# A minibinder against bacterial general stress protein 39

The binder covers a largely hydrophobic surface of bacterial general stress protein 39, formed by two helices, their adjoining loops and a strand. It is a 91-residue minibinder that lays two helices of its own across this surface.

Target sequence: MSLSALNEFNLDFFSLKGKNAIVTGGNSGLGQAFAVALAKAGANLFIPSFIMDKGETRELIEQQGVQVEFLQIDITEKGAPAKVIAQCVERFGSVDIFS

Starting binder: SEKQLEIMKKVVEEMETQIKAQKIIFQILRKIMEERIEELEKDGSEESREEYKELKKMYKKFKKESKEMIEQLEKFLENLKEELEEEEQQQ

A model of the two together, with the target as the first chain:
């Protein structure tokens, strides 16, 4: 196995291209850092947050060439988990990563 | 509805593992910041004093945000488990 082939395998292993991630509170602070990191790895982002994005997080994520969708919601309320999961599935087709 | 329920079950299993991992990661990061703050305090140089101030602000914000994030994830998981139980009991 050549070094080139091994590197290609490792890149595919770490790539999240084609995966869809839910990142709670991802439009600021630690959540934003997680969201940007996942976007750099190739994941599409679904971001439920109590405070709606003012444009900064969308720009940071879209610069990575992936898609992002936001939902203004209090994730600690009853019914929120089912709604968040359902809307991510409706928008992106699956939920692969949760952070 | 049946597809939705299966996804919810998968998310429950993944979240339990991810919350544990995030707590460990946050504990490690907390300790790294605490050790660096102590080093800067002992050094006492002018450059160290400015880095000390900035790191203490970051540490305080990190402690608050990491605690809030874990609490919100645990509440989300708790609610998700209750929704699964309610749906299964209607069977």
């Amino acid at each position: 196995m050549s070094l080139s082939a091994l590197n290609e395998f490792n890149l595919d292993f770490f790539s999240l291209k084609g995966k869809n991630a839910i990142v709670t509170g991802g439009n600021s602070g630690l959540g934003q850092a997680f969201a940007v990191a996942l976007a750099k790895a190739g994941a599409n982002l679904f971001i439920p947050s109590f405070i709606m994005d003012k444009g900064e997080t969308r720009e940071l994520i879209e610069q990575q060439g992936v898609q992002v969708e936001f939902l203004q919601i209090d994730i600690t309320e009853k019914g929120a988990p089912a709604k968040v999961i359902a809307q991510c599935v409706e928008r992106f087709g699956s939920v692969d990563i949760f952070s | 509805s049946e597809k939705q329920l299966e996804i919810m079950k998968k998310v429950v299993e993944e979240m339990e593992t991810q919350i544990k991992a995030q707590k460990i990661i946050f504990q490690i990061l907390r300790k790294i910041m605490e050790e660096r703050i102590e080093e800067l305090e002992k050094d006492g140089s002018e450059e160290s004093r400015e880095e000390y101030k900035e790191l203490k602000k970051m540490y305080k914000k990190f402690k608050k945000e990491s605690k809030e994030m874990i609490e919100q994830l645990e509440k989300f998981l708790e609610n998700l488990k209750e929704e699964l139980e309610e749906e299964e009991q209607q069977q």

All structures and substitution effects here come from computational prediction, and none is measured. Each design is made from and compared with the reference, the best design so far, which is initially the starting binder.

## The target's helices and the end of its strand

What does Q4L do to predicted affinity? It leaves it about the same. In the binder's first helix, Gln4 hydrogen-bonds to the backbone of target Ala82 and rests against Ala86. Leucine keeps only the Ala86 contact, so the hydrogen bond appears dispensable.

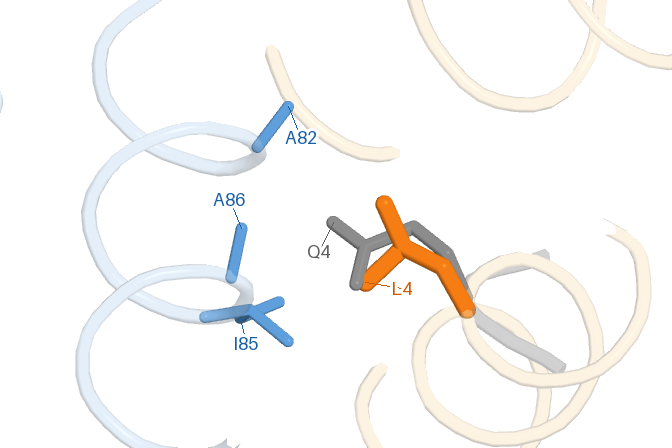
Q4L beside target Ala82, Ile85 and Ala86, with the old side chain gray, the new one orange and target residues blue. Only one of the repeated predictions is pictured each time, with dashes for its possible hydrogen bonds; the discussion ignores those that don't recur across predictions.

Does E83F tend to improve or spoil modelled binding? It seems to do neither. Glu83, in the binder's second helix, hydrogen-bonds to the target backbone at Gly79 and Ala82. Phenylalanine loses those bonds but leans on Ala82, and new packing by binder Met8 may help compensate.

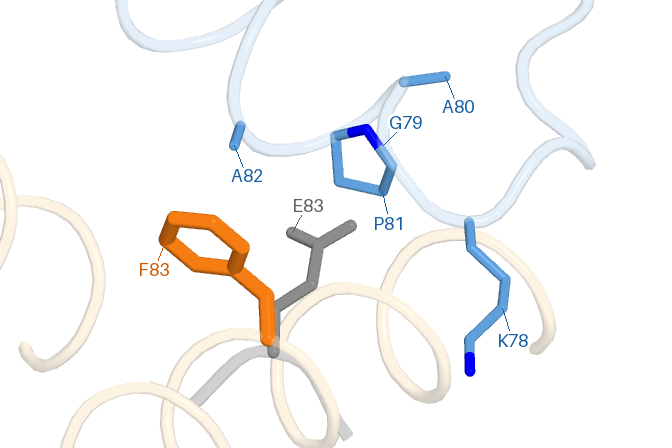
E83F beside the target stretch from Lys78 to Ala82.

Is the design with E65K and L80I a weaker or stronger partner? Far weaker, the prediction suggests. Binder Glu65 originally hydrogen-bonds to the backbone of target Leu30, while binder Leu80 meets target Pro81 and Ile85. The variant cannot be placed reliably, and either the charge reversal or the altered branching could be responsible.

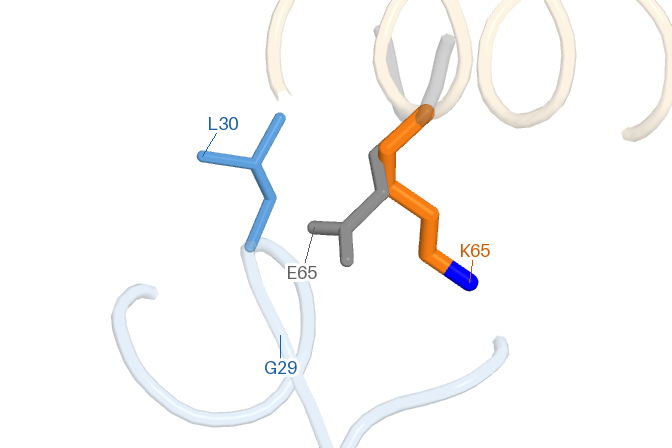
E65K near target Gly29 and Leu30, with the variant laid onto the earlier design's pose.

Does Q18D compromise predicted binding relative to the reference? No, it roughly matches it. Binder Gln18 only grazes target Phe98 and Ser99, and the shorter aspartate just brushes Phe98, so there seems little to lose.

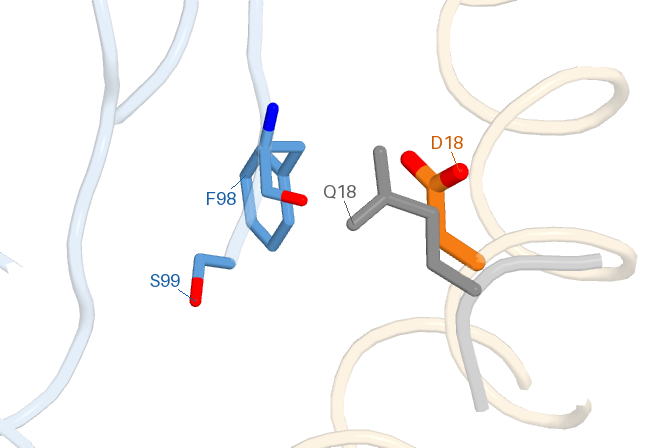
Q18D beside target Phe98 and Ser99.

## Around target Pro81 and Leu30

What do L73A and F76Y together do to expected affinity? They reduce it sharply. Binder Leu73 lightly touches target Thr24, Phe98 and Ser99, while binder Phe76 nestles among target Ile75, Pro81, Val84 and Phe98. No dependable arrangement emerges for the variant, and this pair alone cannot show which substitution matters.

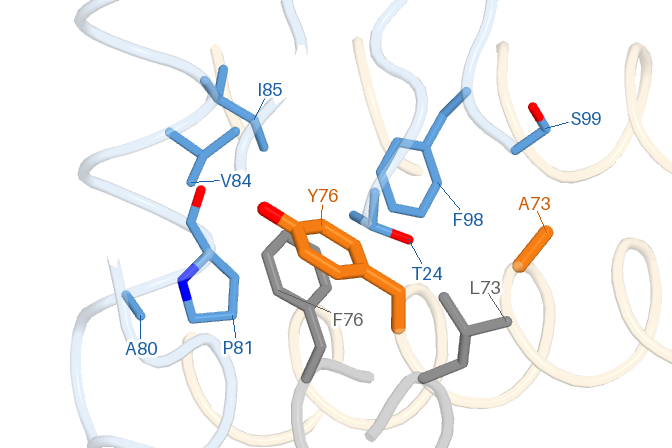
L73A and F76Y among target Thr24, Pro81, Val84 and Phe98.

Do Q18H and N79D tend to improve or spoil predicted binding? They tend to spoil it. Binder Gln18 makes little contact, but binder Asn79 hydrogen-bonds to the backbone of target Thr76 and Glu77. A negative charge may be unwelcome beside that loop, although the variant's placement is uncertain and histidine could contribute.

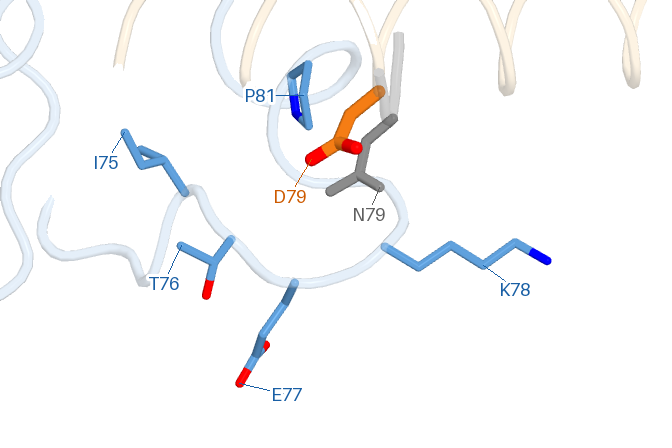
N79D beside target Thr76, Glu77, Lys78 and Pro81.

Is the design with F76Y alone a weaker or stronger partner? Much weaker in the model. Adding a hydroxyl to binder Phe76 is enough to leave the complex without a reliable arrangement. The hydrophobic pocket around target Val84 and Phe98 probably offers that polar group neither room nor a good partner.

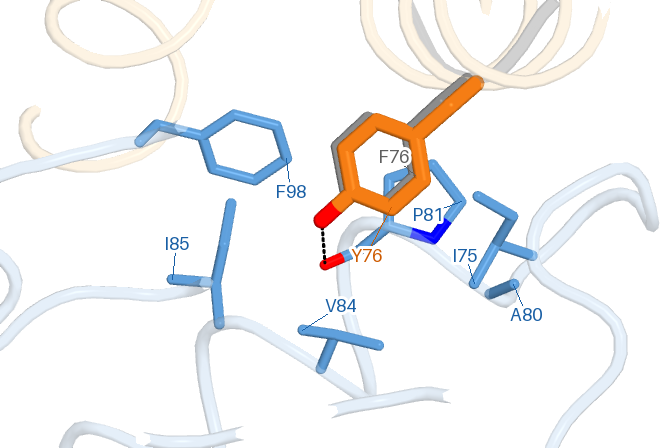
F76Y among target Ile75, Pro81, Val84 and Phe98.

Does F26Y compromise computed binding? No, it is about level with the reference. Binder Phe26 lies against target Leu30 and Phe34, which tyrosine only skims. Close packing at this spot apparently matters little.

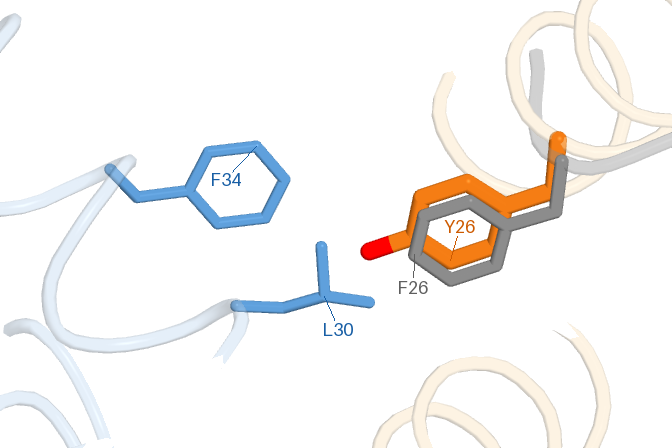
F26Y beside target Leu30 and Phe34.

What does L80Y do to predicted affinity? It lowers it. Binder Leu80 sits against target Pro81 and Ile85, and the tyrosine variant has no trustworthy placement. A larger, partly polar ring may fit this nonpolar patch poorly.

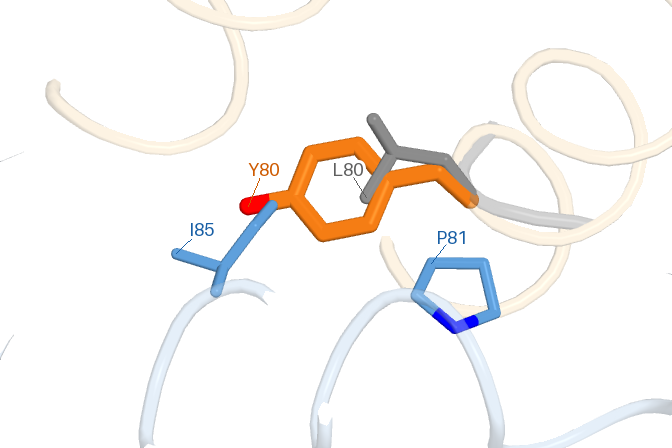
L80Y beside target Pro81 and Ile85.

Is N79M expected to improve or spoil binding? Seemingly neither, so the starting binder remains the reference. Methionine gives up binder Asn79's hydrogen bonds to target Thr76 and Glu77 but lies against both residues and Pro81. Packing by an uncharged side chain may stand in for those bonds.

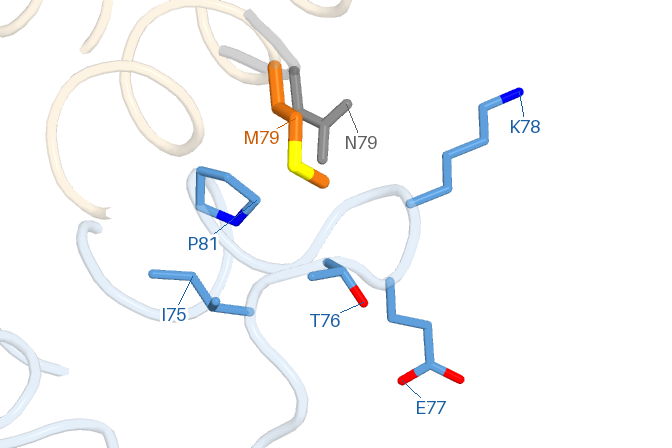
N79M beside target Thr76, Glu77 and Pro81.

## The target's strand and the Ile75 loop

Is the E14L design a weaker or stronger partner? Stronger, by prediction, and it becomes the reference. Binder Glu14 hardly reaches target Asp96, whereas leucine settles against Ile97 on the strand. Binder Lys10 also gains a salt bridge to target Asp96 and a hydrogen bond to the Val95 backbone. Trading an acid near another acid for hydrophobic contact plausibly explains the gain.

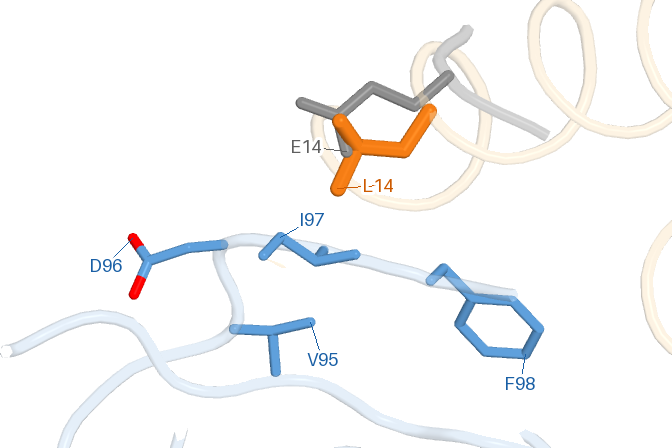
E14L beside target Val95, Asp96, Ile97 and Phe98.

Does F76Y compromise modelled binding relative to this new reference? Yes, severely. Binder Phe76 occupies the same pocket, lined by target Ile75, Pro81, Val84 and Phe98, and tyrosine again prevents a confident placement. The added strand contact evidently cannot compensate.

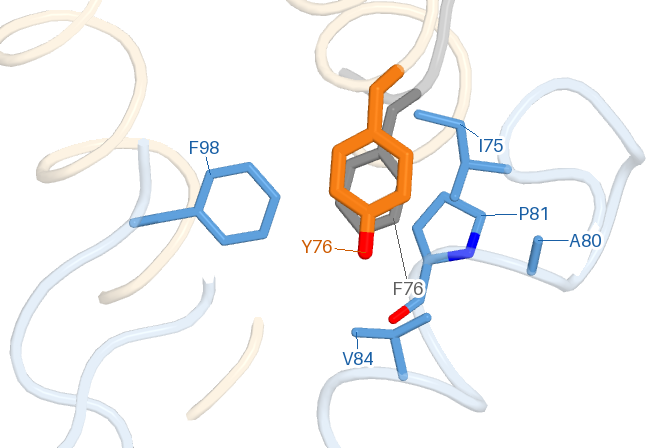
F76Y among target Ile75, Ala80, Pro81, Val84 and Phe98.

What does K75F do to expected affinity? It reduces it. Both lysine and phenylalanine at binder position 75 touch target Thr76. However, binder Gln72 loses its contact with that threonine, and binder Asn79 loses its hydrogen bond to target Glu77. The ring may unsettle its neighbours along the loop, outweighing contacts gained elsewhere.

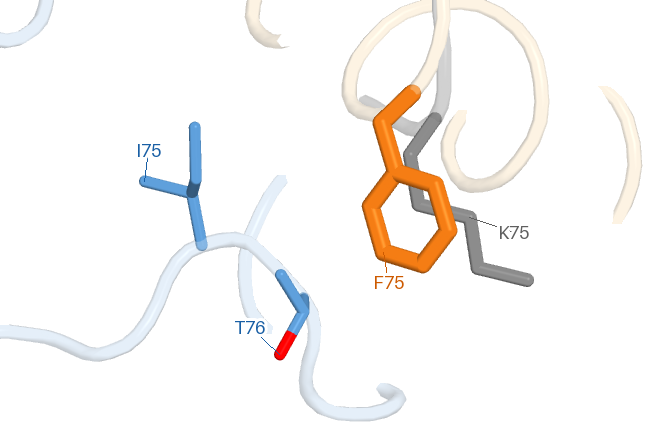
K75F beside target Ile75 and Thr76.

Do M15V and Q18D tend to improve or spoil predicted binding? They tend to improve it, and both join E14L in the reference. Binder Val15 touches target Phe98 as methionine does, while binder Asp18 keeps glutamine's contact with target Ser99 and adds Phe98. Shorter side chains may sit more comfortably against the strand. Q18D alone is neutral in the starting binder, but neither substitution is isolated here, so the credit belongs to the pair.

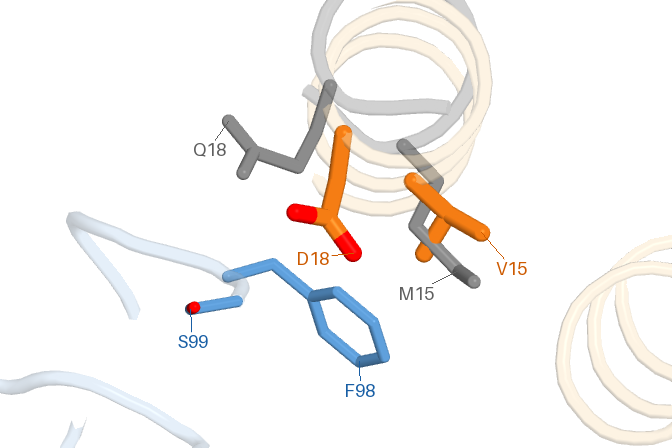
M15V and Q18D beside target Phe98 and Ser99.

Is the design with V11F and L73Y a weaker or stronger partner? Far weaker, the model indicates. Binder Phe11 keeps valine's contacts with target Ile85 and Val95 and adds Ile22 and Phe98. Binder Tyr73, however, loses leucine's packing against target Thr24 and Phe98, and binder Phe62 and Leu80 lose contacts too. Extra bulk at either position may prise the surfaces apart.

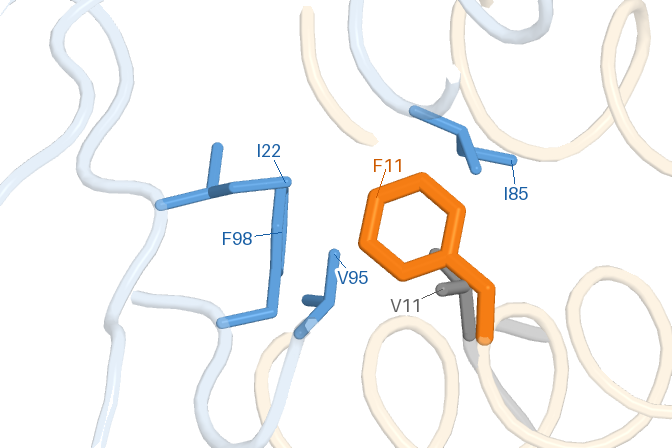
V11F among target Ile22, Ile85, Val95 and Phe98.

Do D18E and N79D compromise predicted binding? Yes, greatly. In the reference, binder Asp18 meets target Phe98 and Ser99, and binder Asn79 bonds to the target's loop backbone. The variant cannot be positioned with confidence. Both designs containing N79D fare worse, which casts suspicion on its charge, but both also change binder position 18.

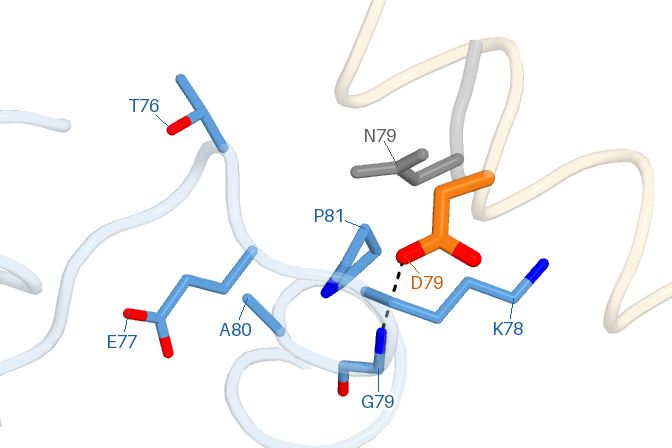
N79D beside the target stretch from Thr76 to Pro81.

What does F76Y do to computed affinity with Val15 and Asp18 in the binder? It cuts it sharply. Binder Tyr76 retains phenylalanine's contacts with target Ile75, Pro81 and Phe98 but loses Val84. This is consistent with the hydroxyl keeping the ring from seating fully.

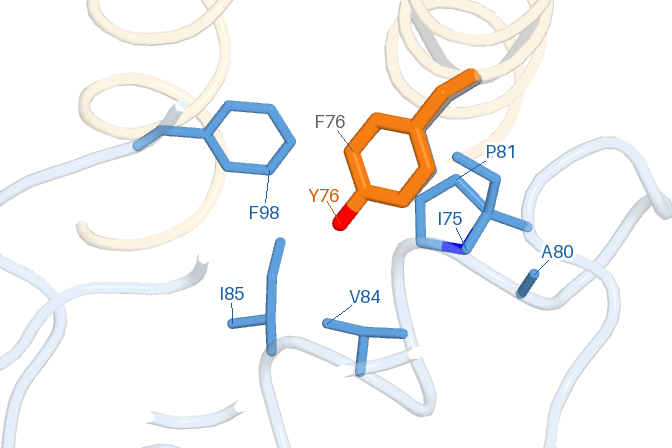
F76Y among target Ile75, Pro81, Val84, Ile85 and Phe98.

## Along the binder's first helix

Does Q22K tend to improve or spoil modelled binding? It tends to improve it, and is carried into the reference. Binder Gln22 scarcely reaches target Phe34 and Ser99, whereas lysine lies against both and hydrogen-bonds to Ser99. Its long hydrocarbon stem probably suits the aromatic ring while bringing the amino group to a polar partner.

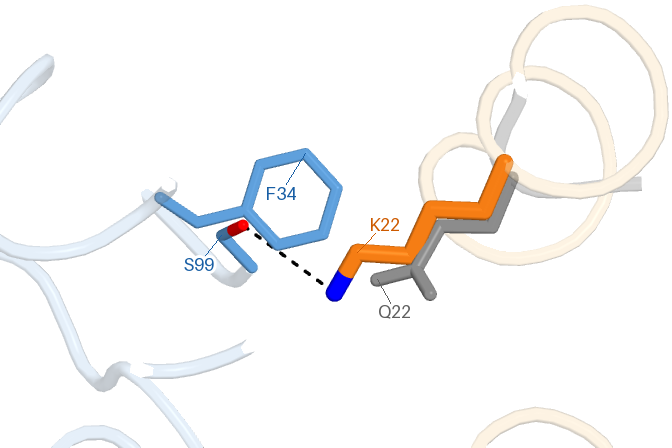
Q22K beside target Phe34 and Ser99.

Is the K9Q design predicted to be a weaker or stronger partner? Apparently neither, and the reference keeps its lysine. Neither side chain at binder position 9 makes lasting contact with the target, which likely explains the indifference.

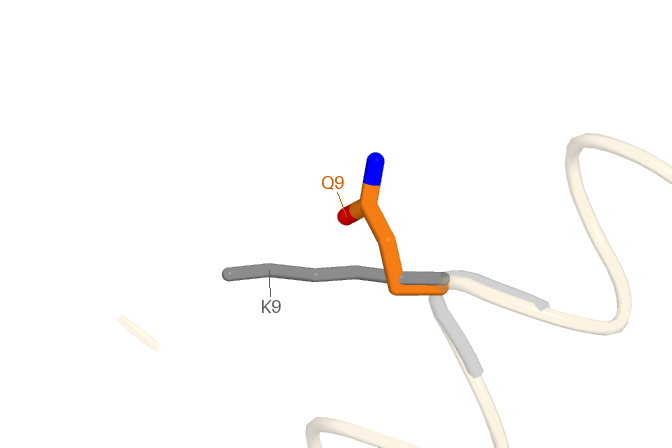
K9Q, with no target residue close enough to be drawn.

## The whole interface

The best design overall carries E14L, M15V, Q18D and Q22K. It is predicted to bind far better than the starting binder, and its interface is modelled with confidence.

Final binder: SEKQLEIMKKVVELVETDIKAKKIIFQILRKIMEERIEELEKDGSEESREEYKELKKMYKKFKKESKEMIEQLEKFLENLKEELEEEEQQQ

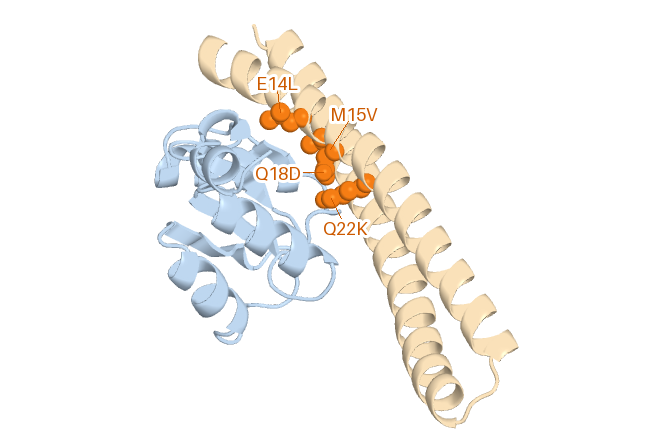
The final complex, with the target pale blue, the binder pale orange and side chains that differ from the start as orange spheres.

On the binder's second helix, the predictions favor Phe76 in the pocket formed by target Ile75, Pro81, Val84 and Phe98, flanked by binder Leu73 and Leu80. Beside the target's loop, they prefer lysine to phenylalanine at binder position 75 and accept uncharged asparagine or methionine at 79. Binder Phe26, Phe62 and Met69, drawn from both helices, cover the patch at target Leu30 and Phe34.

On the first helix, they favor aliphatic Val11, Leu14 and Val15 along the target's strand region, with short Asp18 accompanying Val15. Binder Lys10 and Lys22 supply long, positively charged side chains that reach target Asp96 and Ser99, respectively.

Above all, the predictions argue against tyrosine at binder position 76, and they also disfavor it at 80. Aspartate at 79, aromatic rings at 11 and 73, and E65K with L80I deserve caution, though that evidence comes only from paired substitutions.